Fitting a minibinder to the tRNA-binding domain of methionine–tRNA ligase

Let's begin with the surface the binder covers: a patch of strands and loops, rich in methionine, leucine and isoleucine, with exposed backbone groups and some charged side chains. It belongs to our target, the tRNA-binding domain of methionine–tRNA ligase from Cytophaga hutchinsonii.

Here is the target: DFAKMDIRVATIIAAEKVAKTKKLLKLTLKTGIDERTVVSGIAEHFEPEAIIGQQVSLLANLAPREIKGIVSQGMILMAEDADGSLKFVQPAAVVNAGSMIG

And here is the starting binder, 63 residues long: MSEEEREEFRREMRELMEKGEGAPPEAVVGEFFALYLEYRKSPEARAQIFEGMDEVRDRSFAS

The two are predicted to dock like this:
């Protein structure tokens, strides 16, 4: 069922490195409709403690996938700068979690 | 979609899938979204975009 991409603002409320991996963070996101887990390959770019509270753009309606024993429900959006660093795609001002993008 | 639009969509998808091989999947999702906005009236295009996003995500976690 592919009627519409669901991209919305979410807030990171918890983050931790996934055991036995170098690249994966387990993020807990407040989405305005639930609190969900998303596994993201950004651990080499961010310390978990440093990103709690960030607003991010979440693609919320990807099919769930089990990754290293963790069910991941979506994917966050990042921009890659010219120097290879990753930046969150986020609203210019703070908005309610769950605010729709697009 | 016309056949010309379908060919252009396939070309854009191929380029995006190839770019995704060298980038974190999170960095490519926005490009999939831009393509979605352009072609969202076509159920076929929407399905292929979701399949492409799944593939890019799966490749990232396979390595």
């Amino acid at each position: 069922d592919f009627a519409k991409m669901d991209i919305r603002v979410a807030t990171i409320i918890a983050a931790e490195k996934v055991a036995k991996t170098k690249k994966l963070l387990k993020l807990t996101l407040k989405t305005g409709i639930d609190e969900r887990t998303v596994v993201s390959g950004i651990a080499e770019h961010f310390e978990p403690e440093a990103i709690i509270g960030q607003q991010v753009s979440l693609l919320a309606n990807l099919a769930p996938r089990e990754i290293k024993g963790i069910v991941s429900q979506g994917m966050i959006l990042m921009a890659e700068d010219a120097d290879g660093s990753l930046k969150f795609v986020q609203p210019a001002a703070v908005v309610n979690a769950g605010s729709m993008i697009g | 979609m016309s056949e010309e639009e379908r060919e252009e969509f396939r070309r854009e998808m191929r380029e995006l899938m190839e770019k995704g091989e060298g980038a974190p999947p999170e960095a490519v999702v926005g490009e999939f979204f831009a393509l979605y906005l352009e072609y969202r009236k076509s159920p076929e295009a929407r399905a292929q975009i979701f399949e492409g996003m799944d593939e890019v995500r799966d490749r990232s976690f396979a390595s």

The binder's second helix lies against the target strand around M75 to M78 and reaches across to target M5. Its third helix runs from target F2 past L62 to R65 and I67. At each step we mutate the running best and compare the result with it. However believable they seem, all the structures and binding effects here are computed, and none is measured.

Step 1. We start with V29N/F50L. Binder V29, in the second helix, rests against target L59, M75 and L77, while binder F50, in the third, sits among target F2, M5, N61 and L62. The predicted effect is negative. The variant has no reliable pose, so we cannot read off new contacts. A polar amide among greasy side chains may be costly, and so may shrinking the aromatic ring to leucine, but we cannot separate the two.

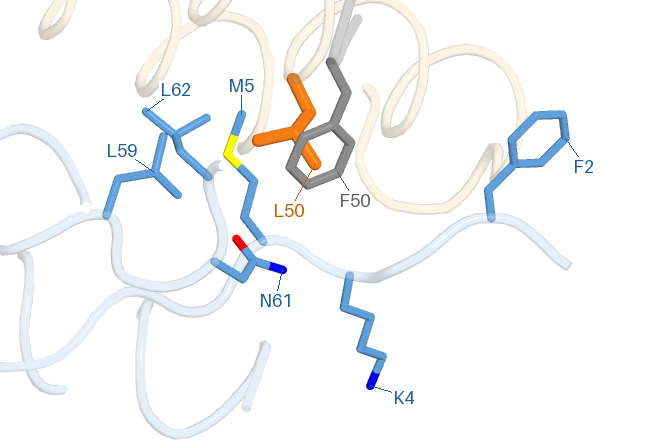
F50L among target F2, M5, N61 and L62, with the old side chain gray, the new one orange and target residues blue. In every panel, a dashed line is a polar contact in that particular model; the text goes by what most predictions agree on, which may be fewer bonds.

Step 2. Next comes P24L, in the loop just before the second helix, where the proline touches target L86. Here the predicted effect is strongly negative, and the binder cannot be placed with confidence. Leucine is hydrophobic too, so greasiness alone seems insufficient. Proline's ring restricts the backbone, and it may set up the start of the helix.

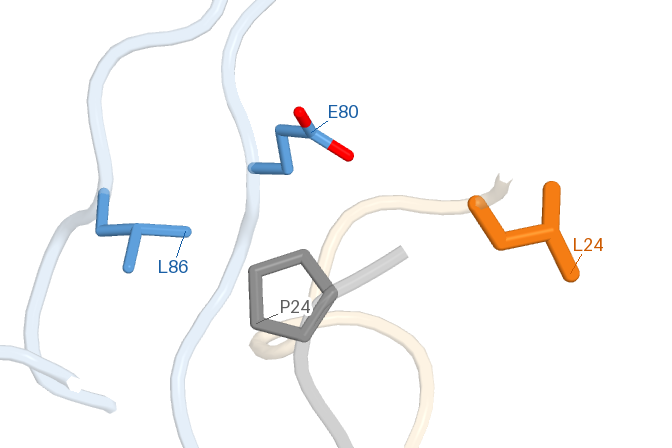
P24L laid onto the earlier design's pose, near target E80 and L86.

Step 3. Now take P25M/R57Y. Binder P25 touches target M75. Binder R57 lies along target L62, R65 and M75 and hydrogen-bonds to the backbone of A63, although its charge sits close to the like charge of R65. The predicted effect comes out negative. The methionine still touches target M75, and the tyrosine keeps the arginine's packing partners and adds target I67. But the hydrogen bond is gone, and binder M53 loses target L62. Those losses may outweigh any relief from charge repulsion.

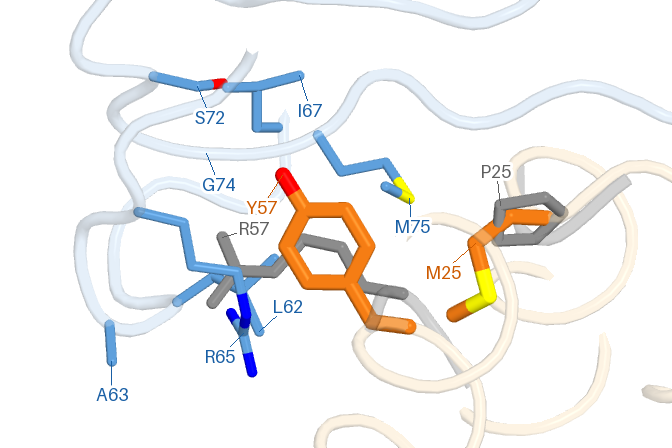
R57Y and P25M with target L62, A63, R65, I67 and M75.

Step 4. P25I/R46M changes that same proline beside target M75, along with a third-helix arginine that hydrogen-bonds to the backbone of target F2. We get a negative predicted effect, with no dependable picture of the complex. Methionine's side chain cannot donate that hydrogen bond, and branched isoleucine may fit poorly at the head of the helix. Either could be responsible.

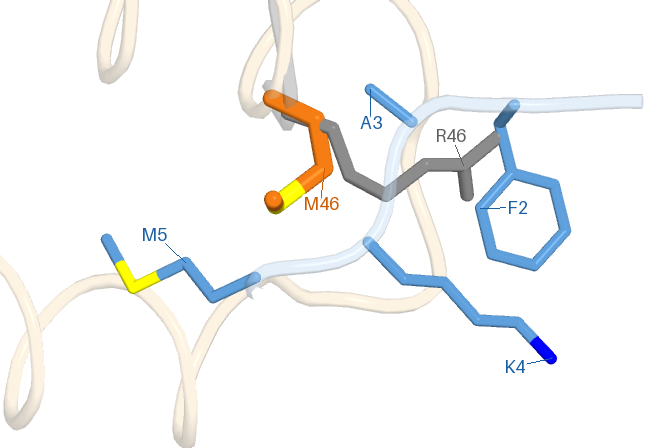
R46M beside target F2, A3, K4 and M5.

Step 5. In F50L/D54E, both mutations fall in the third helix. The phenylalanine sits against target F2, M5, N61 and L62, and the aspartate forms a salt bridge with target R65. For this pair the predicted effect is negative, and the pose is uncertain. F50L has now appeared in two unfavorable pairs, which suggests that the ring matters, though neither pair isolates it.

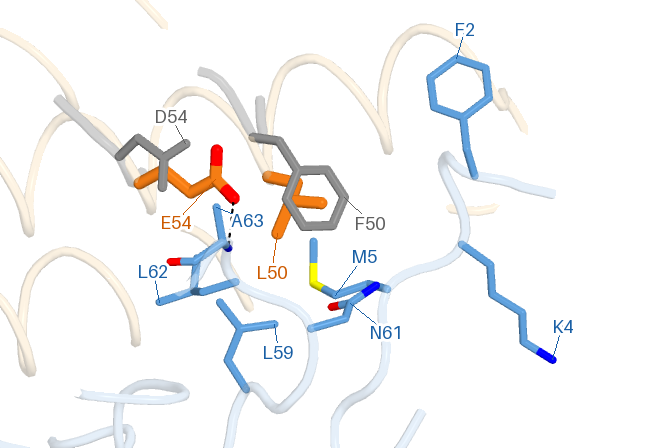
F50L and D54E with target F2, M5, N61, L62 and A63.

Step 6. A47R puts a long, charged side chain in the third helix, where alanine touches target F2. The predicted effect is about neutral, and we keep the starting design. The arginine finds no lasting partner on the target, so the alanine's small contact probably contributes little.

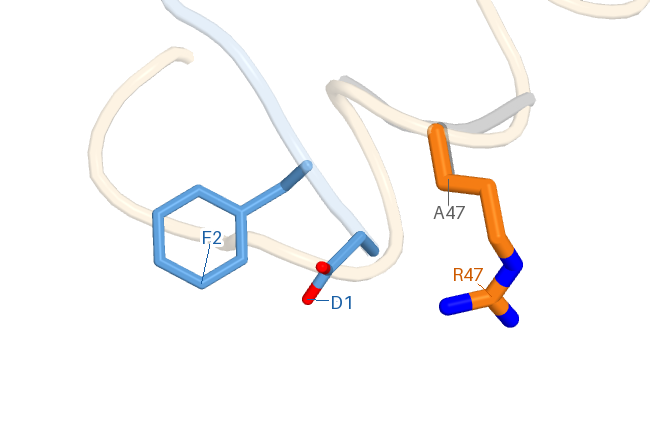
A47R next to target D1 and F2.

Step 7. S63N changes the binder's last residue, a loop serine with no persistent target contact. The prediction is essentially unchanged. Asparagine makes no steady contact either, as we might expect when one small polar residue replaces another away from the interface. The running best stays as it is.

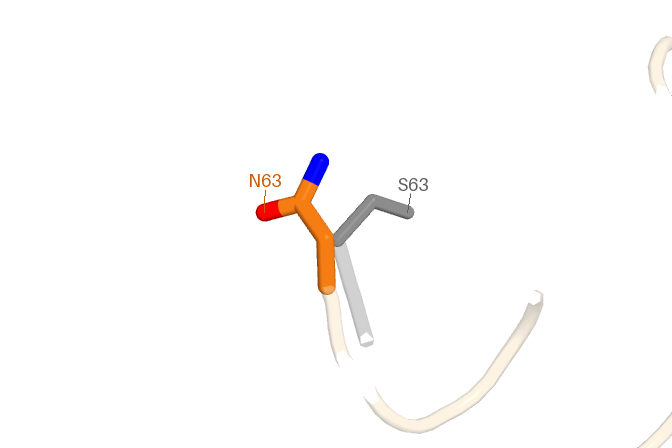
S63N, with no target residue close enough to be drawn.

Step 8. Consider P25A/D54E, which replaces the proline against target M75 and the aspartate paired with target R65. The predicted effect is positive, and both mutations enter the running best. The alanine only grazes target M75. The glutamate gives up the salt bridge, lies against target L62 and hydrogen-bonds to the backbone of A63. Elsewhere, binder F33 trades target M5 for L77 and binder F61 gains target R65 and S72, while binder V29 loses target L59 and binder Y36 loses target K4. Perhaps the helices settle into a better overall fit. Remember that D54E was also in the unfavorable pair of step 5, and we cannot credit either mutation alone.

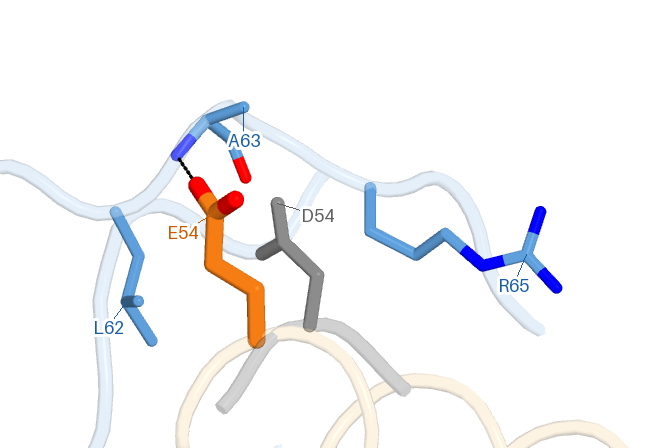
D54E with target L62, A63 and R65.

Step 9. From that design we try G30Q/M53Y. Binder G30, in the second helix, just brushes target L77 and M78, and binder M53, in the third, nestles against target M5 and L59. The predicted effect is sharply negative, and no trustworthy pose emerges. A rigid tyrosine may not fit where flexible methionine does, or glutamine may be too polar for its neighbors.

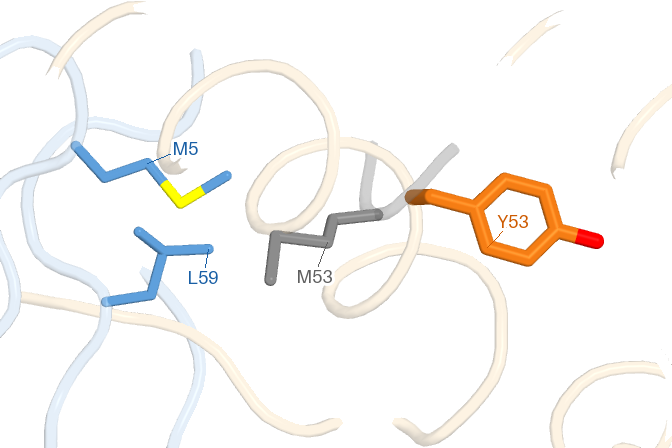
M53Y laid onto the earlier design's pose, beside target M5 and L59.

Step 10. Next is E26Y/R57I. Binder E26, in the second helix, hydrogen-bonds to target S40 and the backbone of G41, pairs backbone to backbone with M78, and touches I42, M75 and I76. Binder R57 still bonds to target A63 and lies along L62, R65 and M75. We see a large negative predicted effect, and the binder's placement is unresolved. Both mutations remove side chains that make hydrogen bonds to the target, a likely cost whose shares we cannot assign.

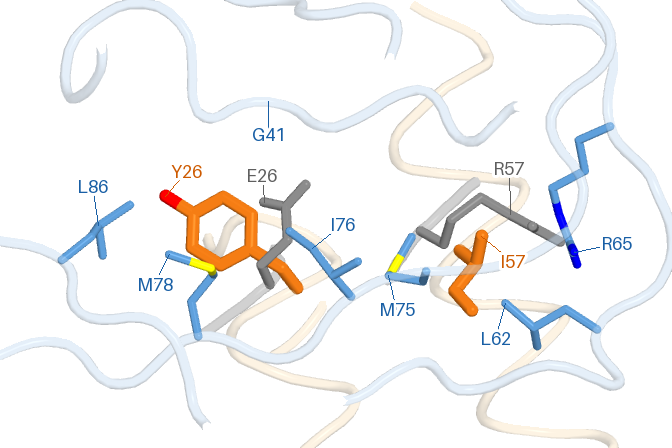
E26Y and R57I with target G41, L62, R65, M75, I76 and M78.

Step 11. M53L/E54F changes neighbors: the methionine against target M5 and L59, and the glutamate that touches target L62 and bonds to A63. Together, their predicted effect is negative. Leucine makes only glancing contact with target M5, L59, L62 and M75, and phenylalanine keeps L62 but loses the hydrogen bond. Contacts also shift around binder F33, Y36 and F50. Looser packing and the missing bond are both plausible causes.

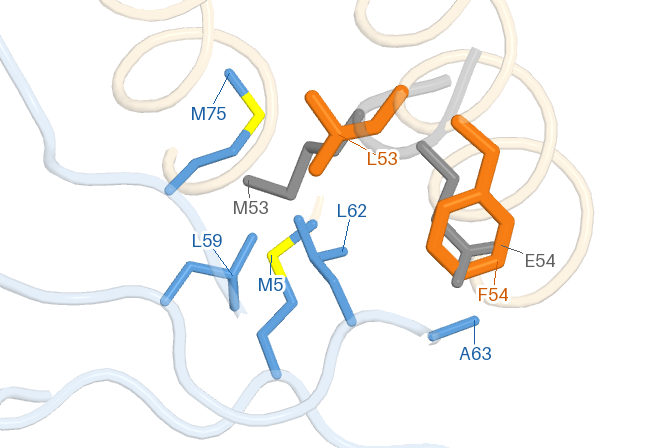
M53L and E54F with target M5, L59, L62, A63 and M75.

Step 12. With A25R/E54H, we replace the alanine that skims target M75 and, again, the glutamate beside target L62 and A63. The predicted effect is heavily negative. Without a credible pose, contacts cannot explain it. Arginine may be unwelcome at the helix's amino end, where the helix dipole disfavors positive charge, and histidine may not reproduce the glutamate's hydrogen bond.

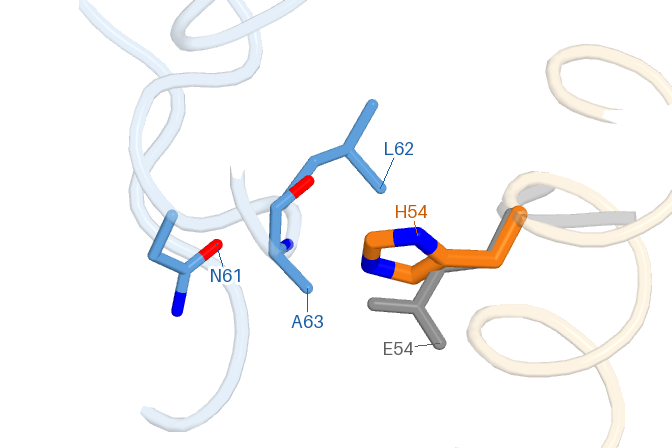
E54H laid onto the earlier design's pose, near target N61, L62 and A63.

Step 13. Now A27R/R57K. Binder A27, in the second helix, lightly touches target M78, A79, E80 and L86, while binder R57 lies along target L62, R65 and M75 and bonds to A63. The predicted effect proves negative. Yet the new arginine rests on target A79, E80 and L86 and forms a salt bridge with E80. The lysine keeps the hydrogen bond but loses target R65, and binder F61 loses target S72. Arginine's broader tip may matter at binder position 57; in any case, a new salt bridge does not guarantee a better prediction.

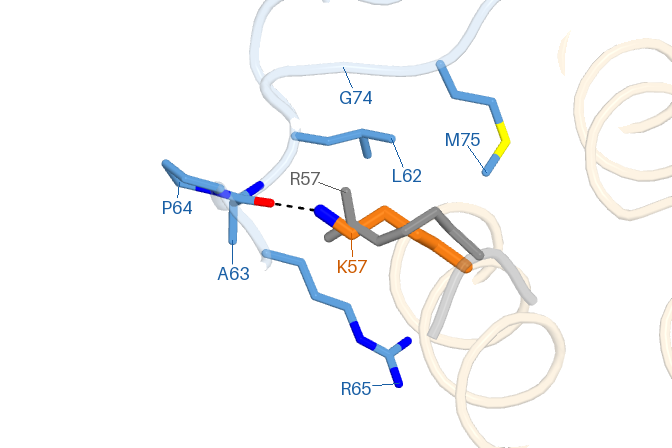
R57K with target L62, A63, R65 and M75.

Step 14. G30F puts an aromatic ring where glycine scarcely reaches target L77 and M78. The predicted effect is positive, and this becomes the running best. The ring lies against target L77, M78, A79 and V89. Binder V29 and F33 let go of target L77, while binder F33 regains target M5 and binder Y36 regains target K4. Here a single mutation earns the credit. It probably covers hydrophobic surface that glycine leaves bare, and it may also steady the helix.

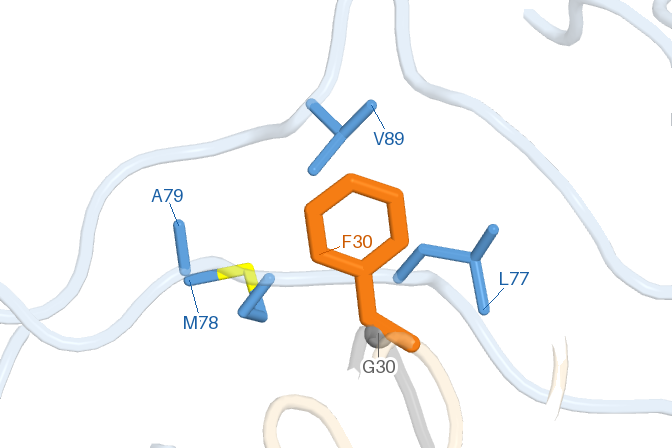
G30F with target L77, M78, A79 and V89.

Step 15. E26V replaces the glutamate that hydrogen-bonds to target S40 and G41 and lies against M75, I76 and M78. Its predicted effect is strongly negative, with no convincing pose. Valine is short and has no polar side-chain group. Together with step 10, this suggests that the glutamate's reach and hydrogen bonds help locate the binder.

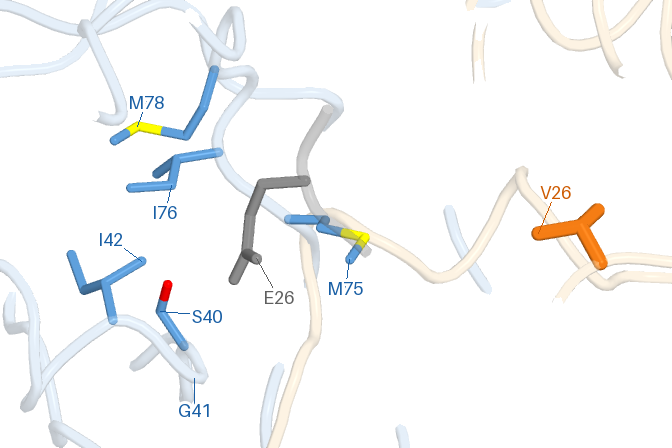
E26V laid onto the earlier design's pose, with target S40, G41, M75, I76 and M78.

Step 16. A27V/A47R changes two alanines, the first just reaching target M78 and E80, the second touching target F2. The pair has a positive predicted effect, and both mutations are kept. Valine sits against target M78, A79 and E80, arginine maintains the contact with target F2, and binder P24 loses a contact with target E80. Since A47R alone was neutral in step 6, the valine's closer packing is the likelier cause, although that earlier comparison used a different background.

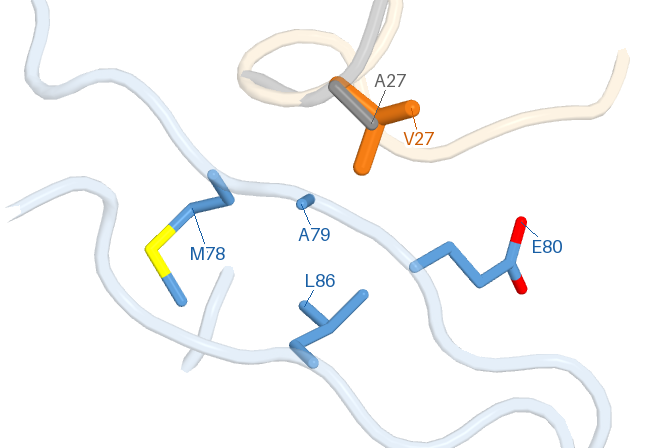
A27V with target M78, A79, E80 and L86.

That brings us to the overall best design, P25A/A27V/G30F/A47R/D54E, which has a confidently modelled interface and is predicted to be far better than the start.

Its sequence is: MSEEEREEFRREMRELMEKGEGAPAEVVVFEFFALYLEYRKSPEARRQIFEGMEEVRDRSFAS

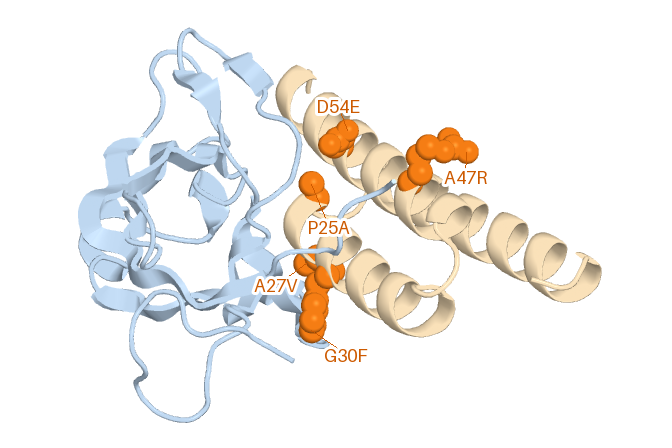
The whole final complex, with the target pale blue, the binder pale orange and the side chains that differ from the start as orange spheres.

So what does this target want from a binder? In and just before the second helix, the predictions favor proline at 24, glutamate at 26 to bond with target S40 and G41, and a large hydrophobic ring at 30 against target L77 and V89. Single mutations support each of these. Paired mutations point, less firmly, to a small residue at 25 and compact hydrophobic ones at 27 and 29.

In the third helix, also on paired evidence, the predictions favor an aromatic ring at 50, flexible methionine at 53, and glutamate at 54 and arginine at 57 reaching the backbone of target A63. Binder position 47 accepts alanine or arginine. Binder F33, Y36, D58 and F61 also line the interface but remain untested. The changes to avoid, as far as the predictions go, are replacing the loop proline, stripping the hydrogen-bonding side chains from binder positions 26, 46, 54 or 57, putting bulk at 25, and reshaping the hydrophobic residues at 50 and 53.